The target is PqqD, the pyrroloquinoline quinone biosynthesis peptide chaperone from Alphaproteobacteria.

Target sequence: MTDSAVPRFATGMKFRFDTVRERWVVLGPERLFLPDETAVEVLKLVDGQRSLDDIADALAARFDAPRETIAVDVAAMLRDLAEKGAIRL

Starting nanobody, numbered sequentially along the chain: QVQLQESGGGLVQPGGSLRLSCIASGRTDVLFAMGWFRQVPGKERTFVSGIRWRDGSTYYVNSVKGRFTISRDRAKNTVYLQMNSLKPEDTAVYYCAAKLILKGELYWGQGTQVTVSS

Computed backbone of the complex, before any changes:
């Protein structure tokens, strides 16, 4: 996986706020993903334009955390979601 | 990947005070939040208080609002819980908890006993 990859939500997946659960969800035809608070901040930046590098830079600044550490964790999270069919890299 | 060590528990009379401390070590560069849960024998752990690491925003369960104060020292990777006006129903094992950025699980300390009795 290169840092230049540009993630996007897979066809049929919707990232939206669920008012019943009072939390953000990723909703697909046959699956529901319930990301935690920090995962939601990654997913808010998945727009088909920002690369993994762009997302990592934004989150490292937002969380006041080491860029290299955040980049590794962002890549791992997005790869996992891609494996599960929620994200395309 | 984070280790947590609590201290400060003990036996106090109703109306008394205690201050709990918890020091984090390991991957403290990616702390998102720290806080406290408590557990009475035979029941599940329940949330008591939390603090977001970067901006210091605090959260409390209703039963402790006005009596407990959470704070942190980012330089020492330490969270504190000042417990005032203690009641017998506050008796429990108090567990320090940490949330890391982009990790789904909480990390836990070993717990410290707080006993409030006449």
């Amino acid at each position: 996986m290169t840092d230049s990859a540009v993630p996007r939500f897979a066809t049929g997946m919707k990232f939206r706020f669920d008012t019943v659960r009072e939390r953000w969800v990723v909703l697909g035809p046959e699956r529901l993903f319930l990301p935690d608070e920090t995962a939601v901040e990654v997913l808010k930046l998945v727009d088909g334009q920002r690369s993994l590098d762009d997302i990592a830079d934004a989150l490292a600044a937002r969380f006041d955390a080491p860029r290299e550490t955040i980049a590794v964790d962002v890549a791992a999270m997005l790869r996992d979601l891609a494996e599960k069919g929620a994200i395309r890299l | 990947q984070v280790q947590l060590q609590e201290s400060g528990g003990g036996l106090v009379q109703p109306g008394g005070s205690l201050r709990l401390s918890c020091i984090a070590s390991g991957r403290t560069d990616v702390l998102f939040a720290m806080g406290w849960f408590r557990q009475v024998p035979g029941k599940e752990r329940t949330f008591v208080s939390g603090i977001r690491w970067r901006d210091g925003s605090t959260y409390y369960v209703n039963s402790v609002k006005g009596r407990f104060t959470i704070s942190r020292d980012r330089a020492k990777n330490t969270v504190y819980l000042q417990m005032n006006s203690l009641k017998p129903e506050d008796t429990a094992v108090y567990y320090c908890a940490a949330k890391l950025i982009l990790k789904g699980e909480l990390y836990w300390g070993q717990g410290t006993q707080v006993t409030v009795s006449s």

All structures and effects on binding here were computed, by predicting each complex and scoring its interface, and none was measured.

The first mutant was L102->A in the nanobody's CDR3. The leucine had no contacts to go by, since the starting design could not be placed reliably on the target. By the model, the mutant was more likely to bind, and it became the reference. A102 sat against the target's helical residues D73 and V74, probably because a methyl group fitted where leucine needed too much room.

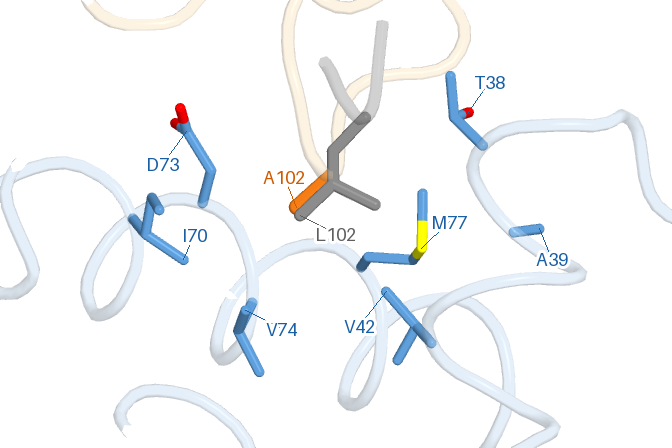
L102->A near target T38, I70, D73 and V74, with the old side chain in gray, the new one in orange and the target's residues in blue. The close-ups each come from a single predicted structure, whose polar contacts are dashed; some don't hold up in repeat predictions, and the text doesn't count them.

A102->I replaced that alanine, which touched target D73 and V74, with a branched hydrophobic residue. The mutant was far inferior by the score and had no dependable binding mode. As with leucine, the extra bulk may have kept CDR3 from settling against the helix.

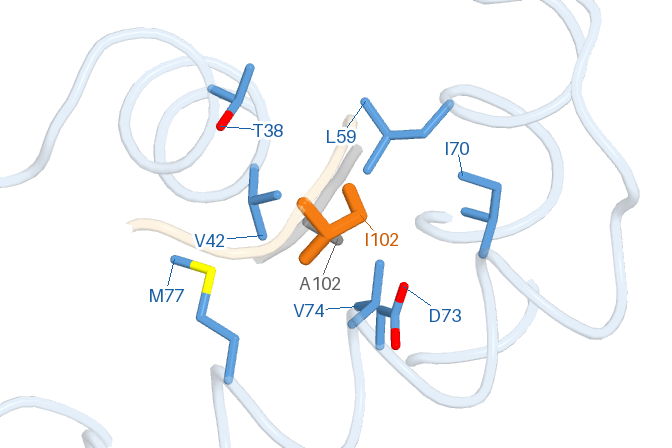
A102->I with target T38, I70, D73 and V74.

A102->E put an acid at the same spot, beside target D73 and V74. The model found this mutant much less likely to bind and could not place it with confidence. Glutamate was also larger than alanine, and repulsion from D73 may have added to the problem.

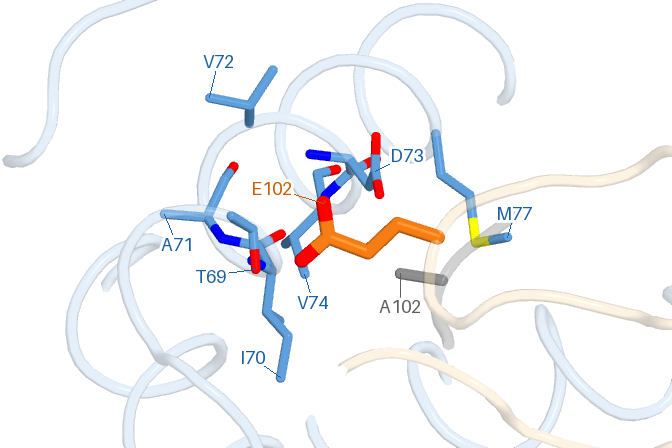
A102->E laid onto the reference pose, near target I70, D73 and V74.

In CDR2, R54->W swapped an arginine that lay against target F63 and D64. The score was essentially unchanged, so R54 stayed. Tryptophan kept the F63 contact without reaching D64, which suggested that covering the aromatic ring mattered more here than carrying a charge.

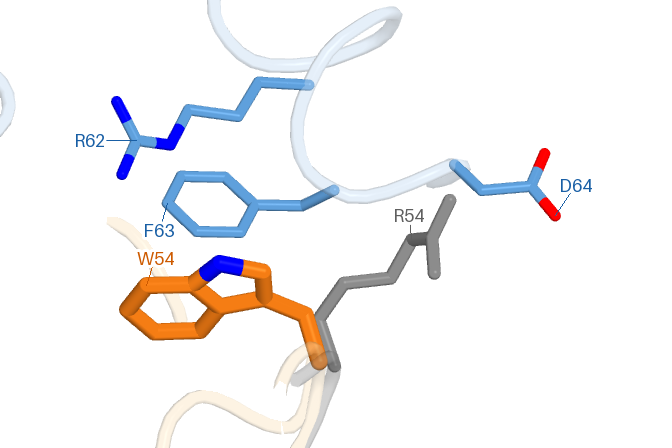
R54->W beside target R62, F63 and D64.

R52->N shortened another CDR2 arginine, one that only grazed target E37 and E41. This mutant was inferior by the score. N52 made no consistent contact, and the nanobody's R54 lost touch with target D64. A long, positive side chain near those glutamates may have helped more than its light contact implied.

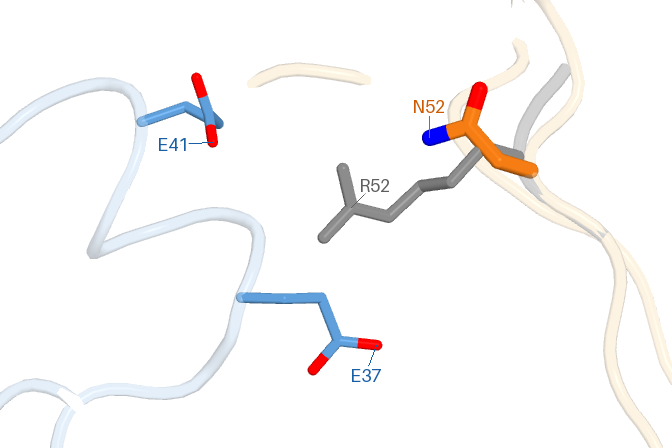
R52->N with target E37 and E41.

Back in CDR3, A102->W placed a large aromatic where alanine met target D73 and V74. Binding was far less likely by the model, and no reliable arrangement emerged. Leucine, isoleucine, glutamate and tryptophan had now all done poorly here, which pointed to size as the common obstacle.

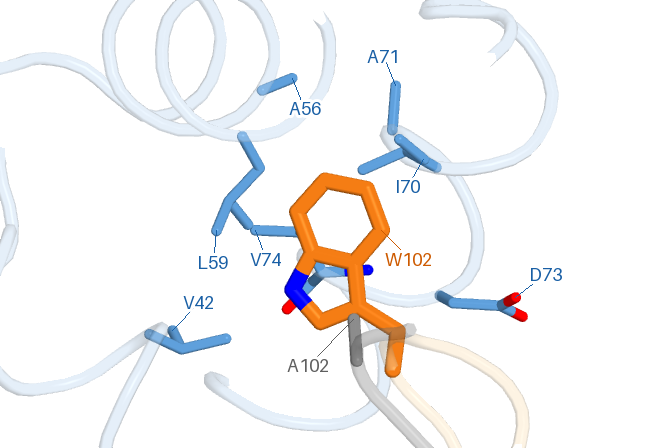
A102->W overlaid on the reference pose, among target V42, I70, D73 and V74.

I101->M changed the neighbouring CDR3 residue, whose isoleucine rested on target F63 and I70. The score rated the mutant far inferior, and its position on the target became uncertain. Methionine was still hydrophobic, but its flexible, unbranched chain presumably filled this patch less well.

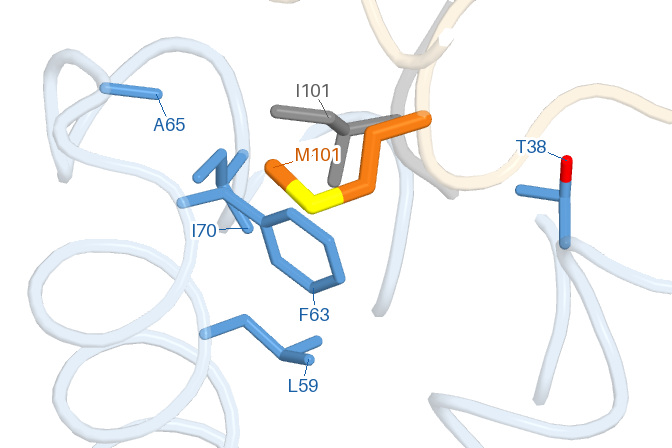
I101->M near target L59, F63, A65 and I70.

I101->L kept the volume of the side chain facing target F63 and I70 and only moved its branch point. The mutant was much less likely to bind, by the model, and lacked a trustworthy pose. Such a loss from an isomer suggested a need for isoleucine's particular shape, either for packing or for holding the loop's conformation.

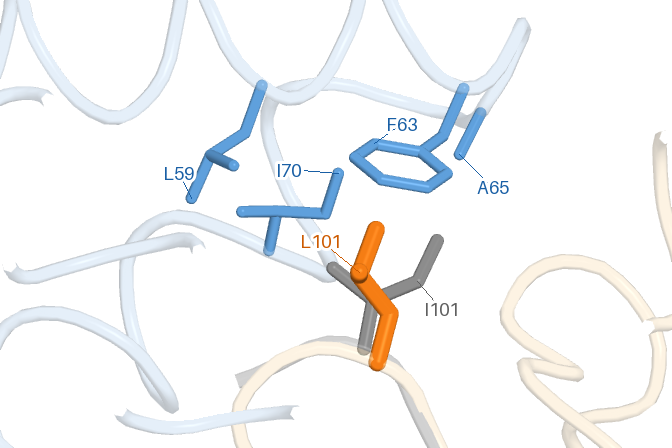
I101->L with target L59, F63, A65 and I70.

L100->P replaced a CDR3 leucine that just brushed target T38. By the score it was far inferior, with no well-defined complex. The small side-chain contact hardly explained that. More plausibly, proline, which restricts the backbone and has no amide hydrogen, disturbed the stretch carrying the nanobody's I101 and A102.

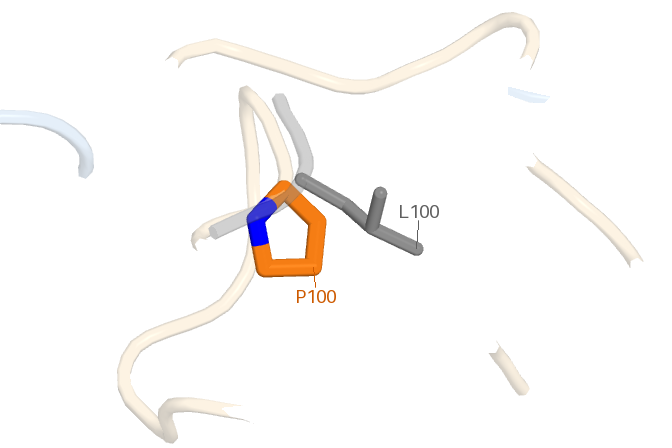
L100->P, with no target residue close enough to be drawn.

In CDR1, R27->T removed an arginine that formed a salt bridge with target D73. The model judged the mutant far less likely to bind and gave it no dependable placement. Threonine had neither the reach nor the charge for that pairing, which may have helped to orient this reference.

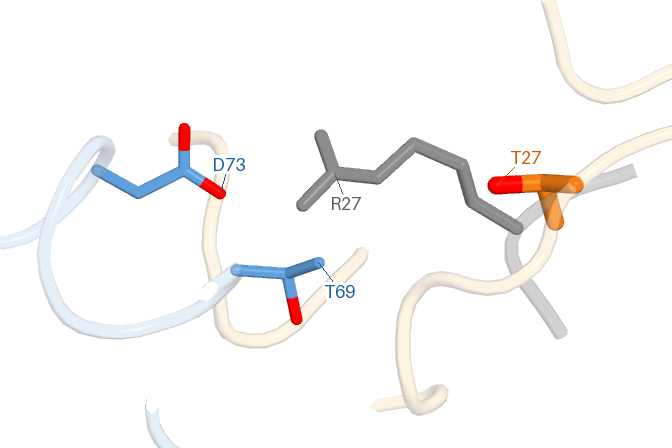
R27->T laid onto the reference pose, with target T69 and D73.

V30->F enlarged a CDR1 valine that leaned on P66, in a target loop. The result was far inferior by the score, and the model could not settle on a pose. A phenyl ring was probably too large for the space beside the proline.

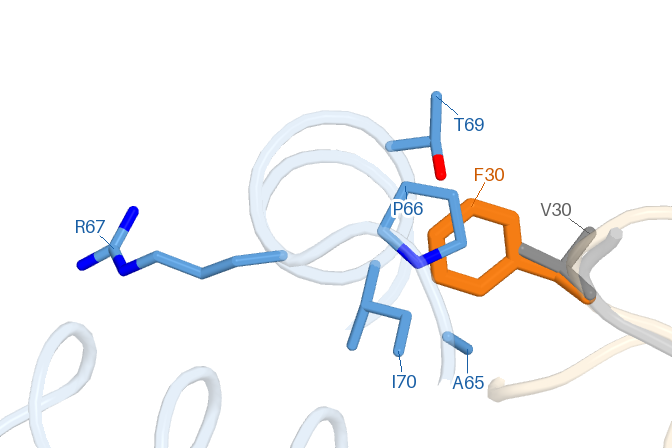
V30->F overlaid on the reference pose, near target A65, P66, T69 and I70.

I101->K brought a positive charge to the CDR3 position that lay on target F63 and I70. This mutant was much less likely to bind by the model, with no credible binding mode. Like methionine and leucine, lysine lacked isoleucine's shape, and a charge would also be costly to bury on a nonpolar patch.

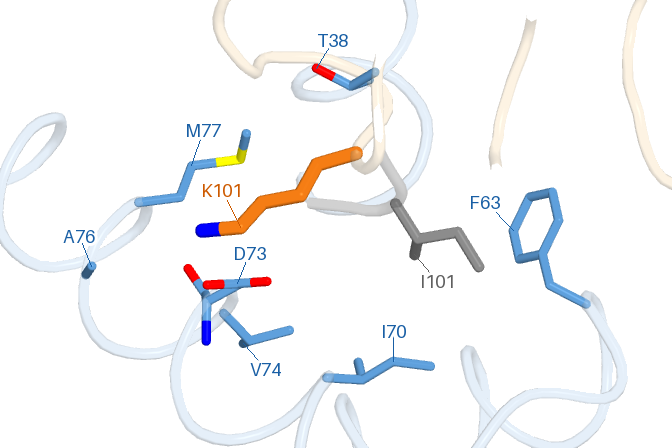
I101->K laid onto the reference pose, near target F63, I70, D73 and V74.

G104->A added a methyl group to a CDR3 glycine in faint contact with target D36, T38 and M77. The mutant scored about level with the reference and was not kept. Alanine made the same faint contacts, while the nanobody's R54 slipped off target D64. There seemed to be room for a small side chain, but nothing for a methyl to gain.

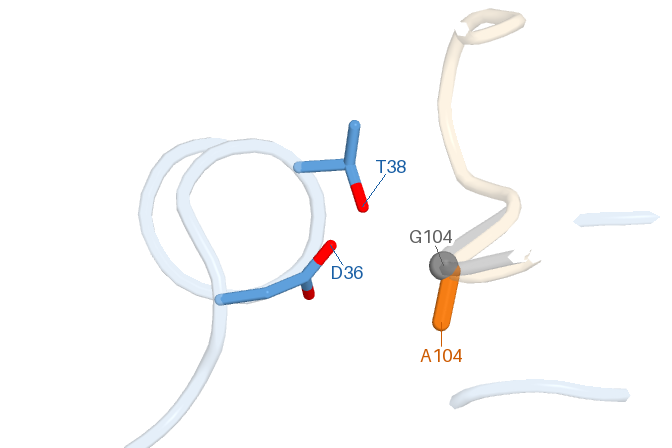
G104->A beside target D36 and T38.

V30->I lengthened the CDR1 valine on target P66 by one carbon. The score marked it as inferior. I30 still touched P66, but the nanobody's R27 traded its salt bridge with target D73 for a hydrogen bond to T69, and R54 lost target D64. The added bulk may have nudged CDR1 aside, a milder form of the crowding suspected with phenylalanine.

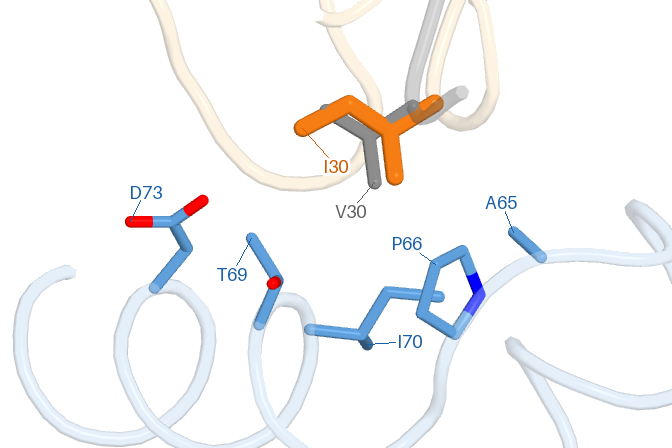
V30->I with target P66, T69, I70 and D73.

R54->G removed the CDR2 side chain lying against target F63 and D64. By the model, that made binding less likely. Glycine held no lasting contact with the target. Since tryptophan had been tolerated, the position seemed to need a side chain large enough to reach F63.

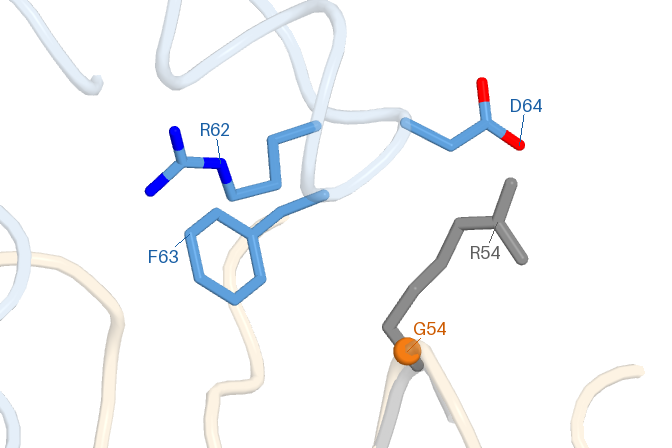
R54->G near target R62, F63 and D64.

K99->Y exchanged a CDR3 lysine that paired with target D36 and rested on T38. The mutant was far inferior by the score and could not be positioned reliably. Tyrosine probably suffered from bringing a rigid, uncharged ring to the acidic patch formed by target D36 and E37.

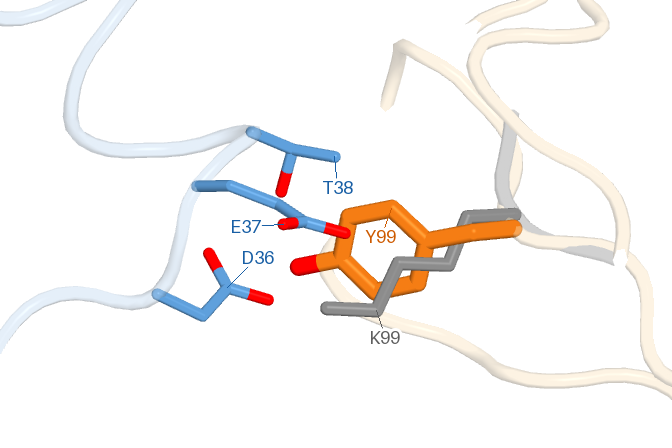
K99->Y overlaid on the reference pose, with target D36, E37 and T38.

D29->E extended a CDR1 aspartate that sat against target P66. The model saw no real difference in the likelihood of binding, and D29 was retained. Glutamate touched the same proline, so this contact apparently depended little on the length of the acid.

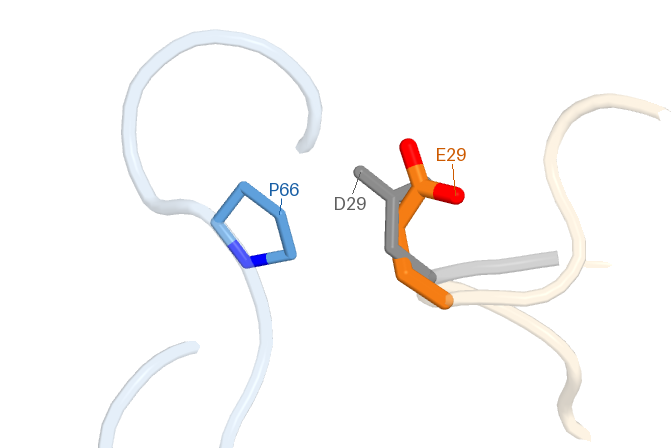
D29->E beside target P66.

G104->S gave a hydroxyl to the CDR3 position where glycine skimmed target D36, T38 and M77. This mutant was far superior by the score and became the reference, carrying A102 with it. S104 formed a hydrogen bond to target D36, and the nanobody's K103 gained a salt bridge with target D73. Because alanine had made no difference, the hydroxyl was the likely source of the gain.

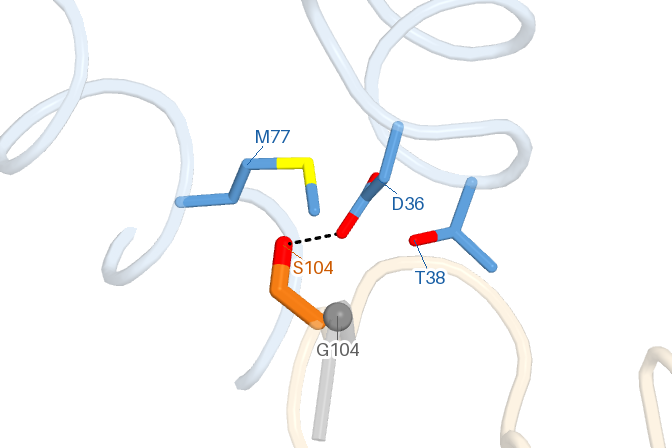
G104->S with target D36, T38 and M77.

On that background, K99->R changed the CDR3 lysine that had a salt bridge with target D36 and touched T38. The model rated the mutant more likely to bind, and it took over as the reference. R99 lay along D36 and T38 and formed its salt bridge with target E37 instead. The backbones of the nanobody's L100 and A102 gained hydrogen bonds to T38, while K103 lost its own backbone bond to T38 and its salt bridge with D73. Unlike tyrosine, arginine kept the positive charge, and its longer reach may have let the loop seat more closely around T38.

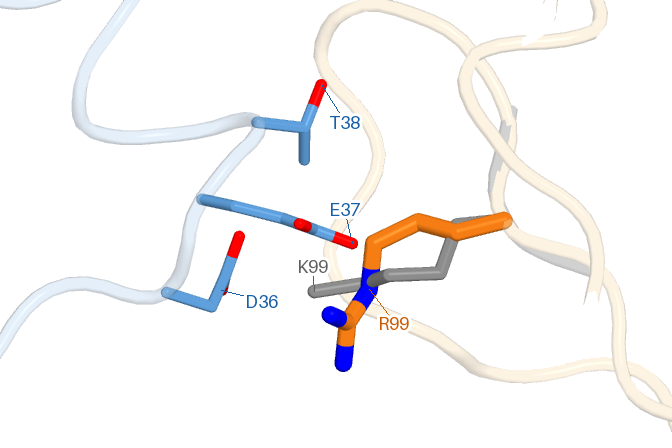
K99->R with target D36, E37 and T38.

The best design overall combined L102->A, G104->S and K99->R. It was far superior to the start by the score, and its interface was predicted with confidence.

Final nanobody: QVQLQESGGGLVQPGGSLRLSCIASGRTDVLFAMGWFRQVPGKERTFVSGIRWRDGSTYYVNSVKGRFTISRDRAKNTVYLQMNSLKPEDTAVYYCAARLIAKSELYWGQGTQVTVSS

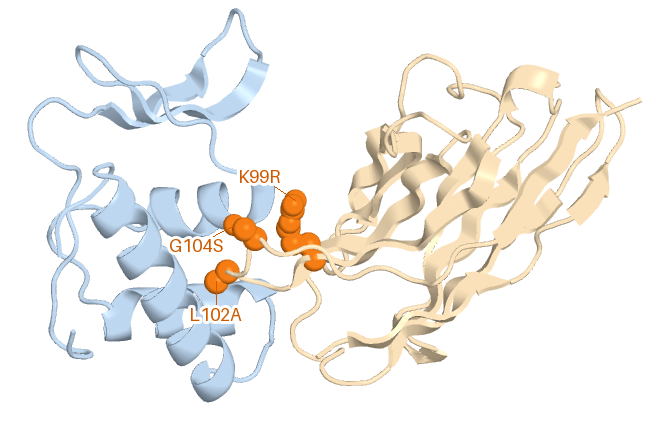
The whole final complex, with the target in pale blue, the nanobody in pale orange and the side chains that differ from the start as orange spheres.

For this target, the predictions favored a CDR3 that fitted the helical surface closely. Nanobody position 101 needed isoleucine on target F63 and I70, and even leucine and methionine were poor substitutes. Position 102 needed to be small against target D73 and V74, with alanine preferred to every larger residue tried. The backbone at 100 and 102 hydrogen-bonded to target T38, and proline at 100 was strongly disfavored.

At the target's acidic D36 and E37, the model preferred positive charges and hydrogen-bond donors from the nanobody: arginine at 99 over lysine, serine at 104 over glycine or alanine, and arginine at 52, which also ended up in a salt bridge with E37. R27 was worth keeping when tested, although its salt bridge with target D73 was not among the final contacts.

Around the edge, nanobody position 30 did best as valine, which ended up against target P66 and T69. Position 54 accepted arginine or tryptophan on target F63, and position 29 took either acid. The nanobody's F32 lay across target E37, T38, E41 and F63 but was never varied. The predictions argued against adding bulk at 30 or 102, reshaping 101, removing the side chain at 54, or giving up the basic residues at 27, 52 and 99.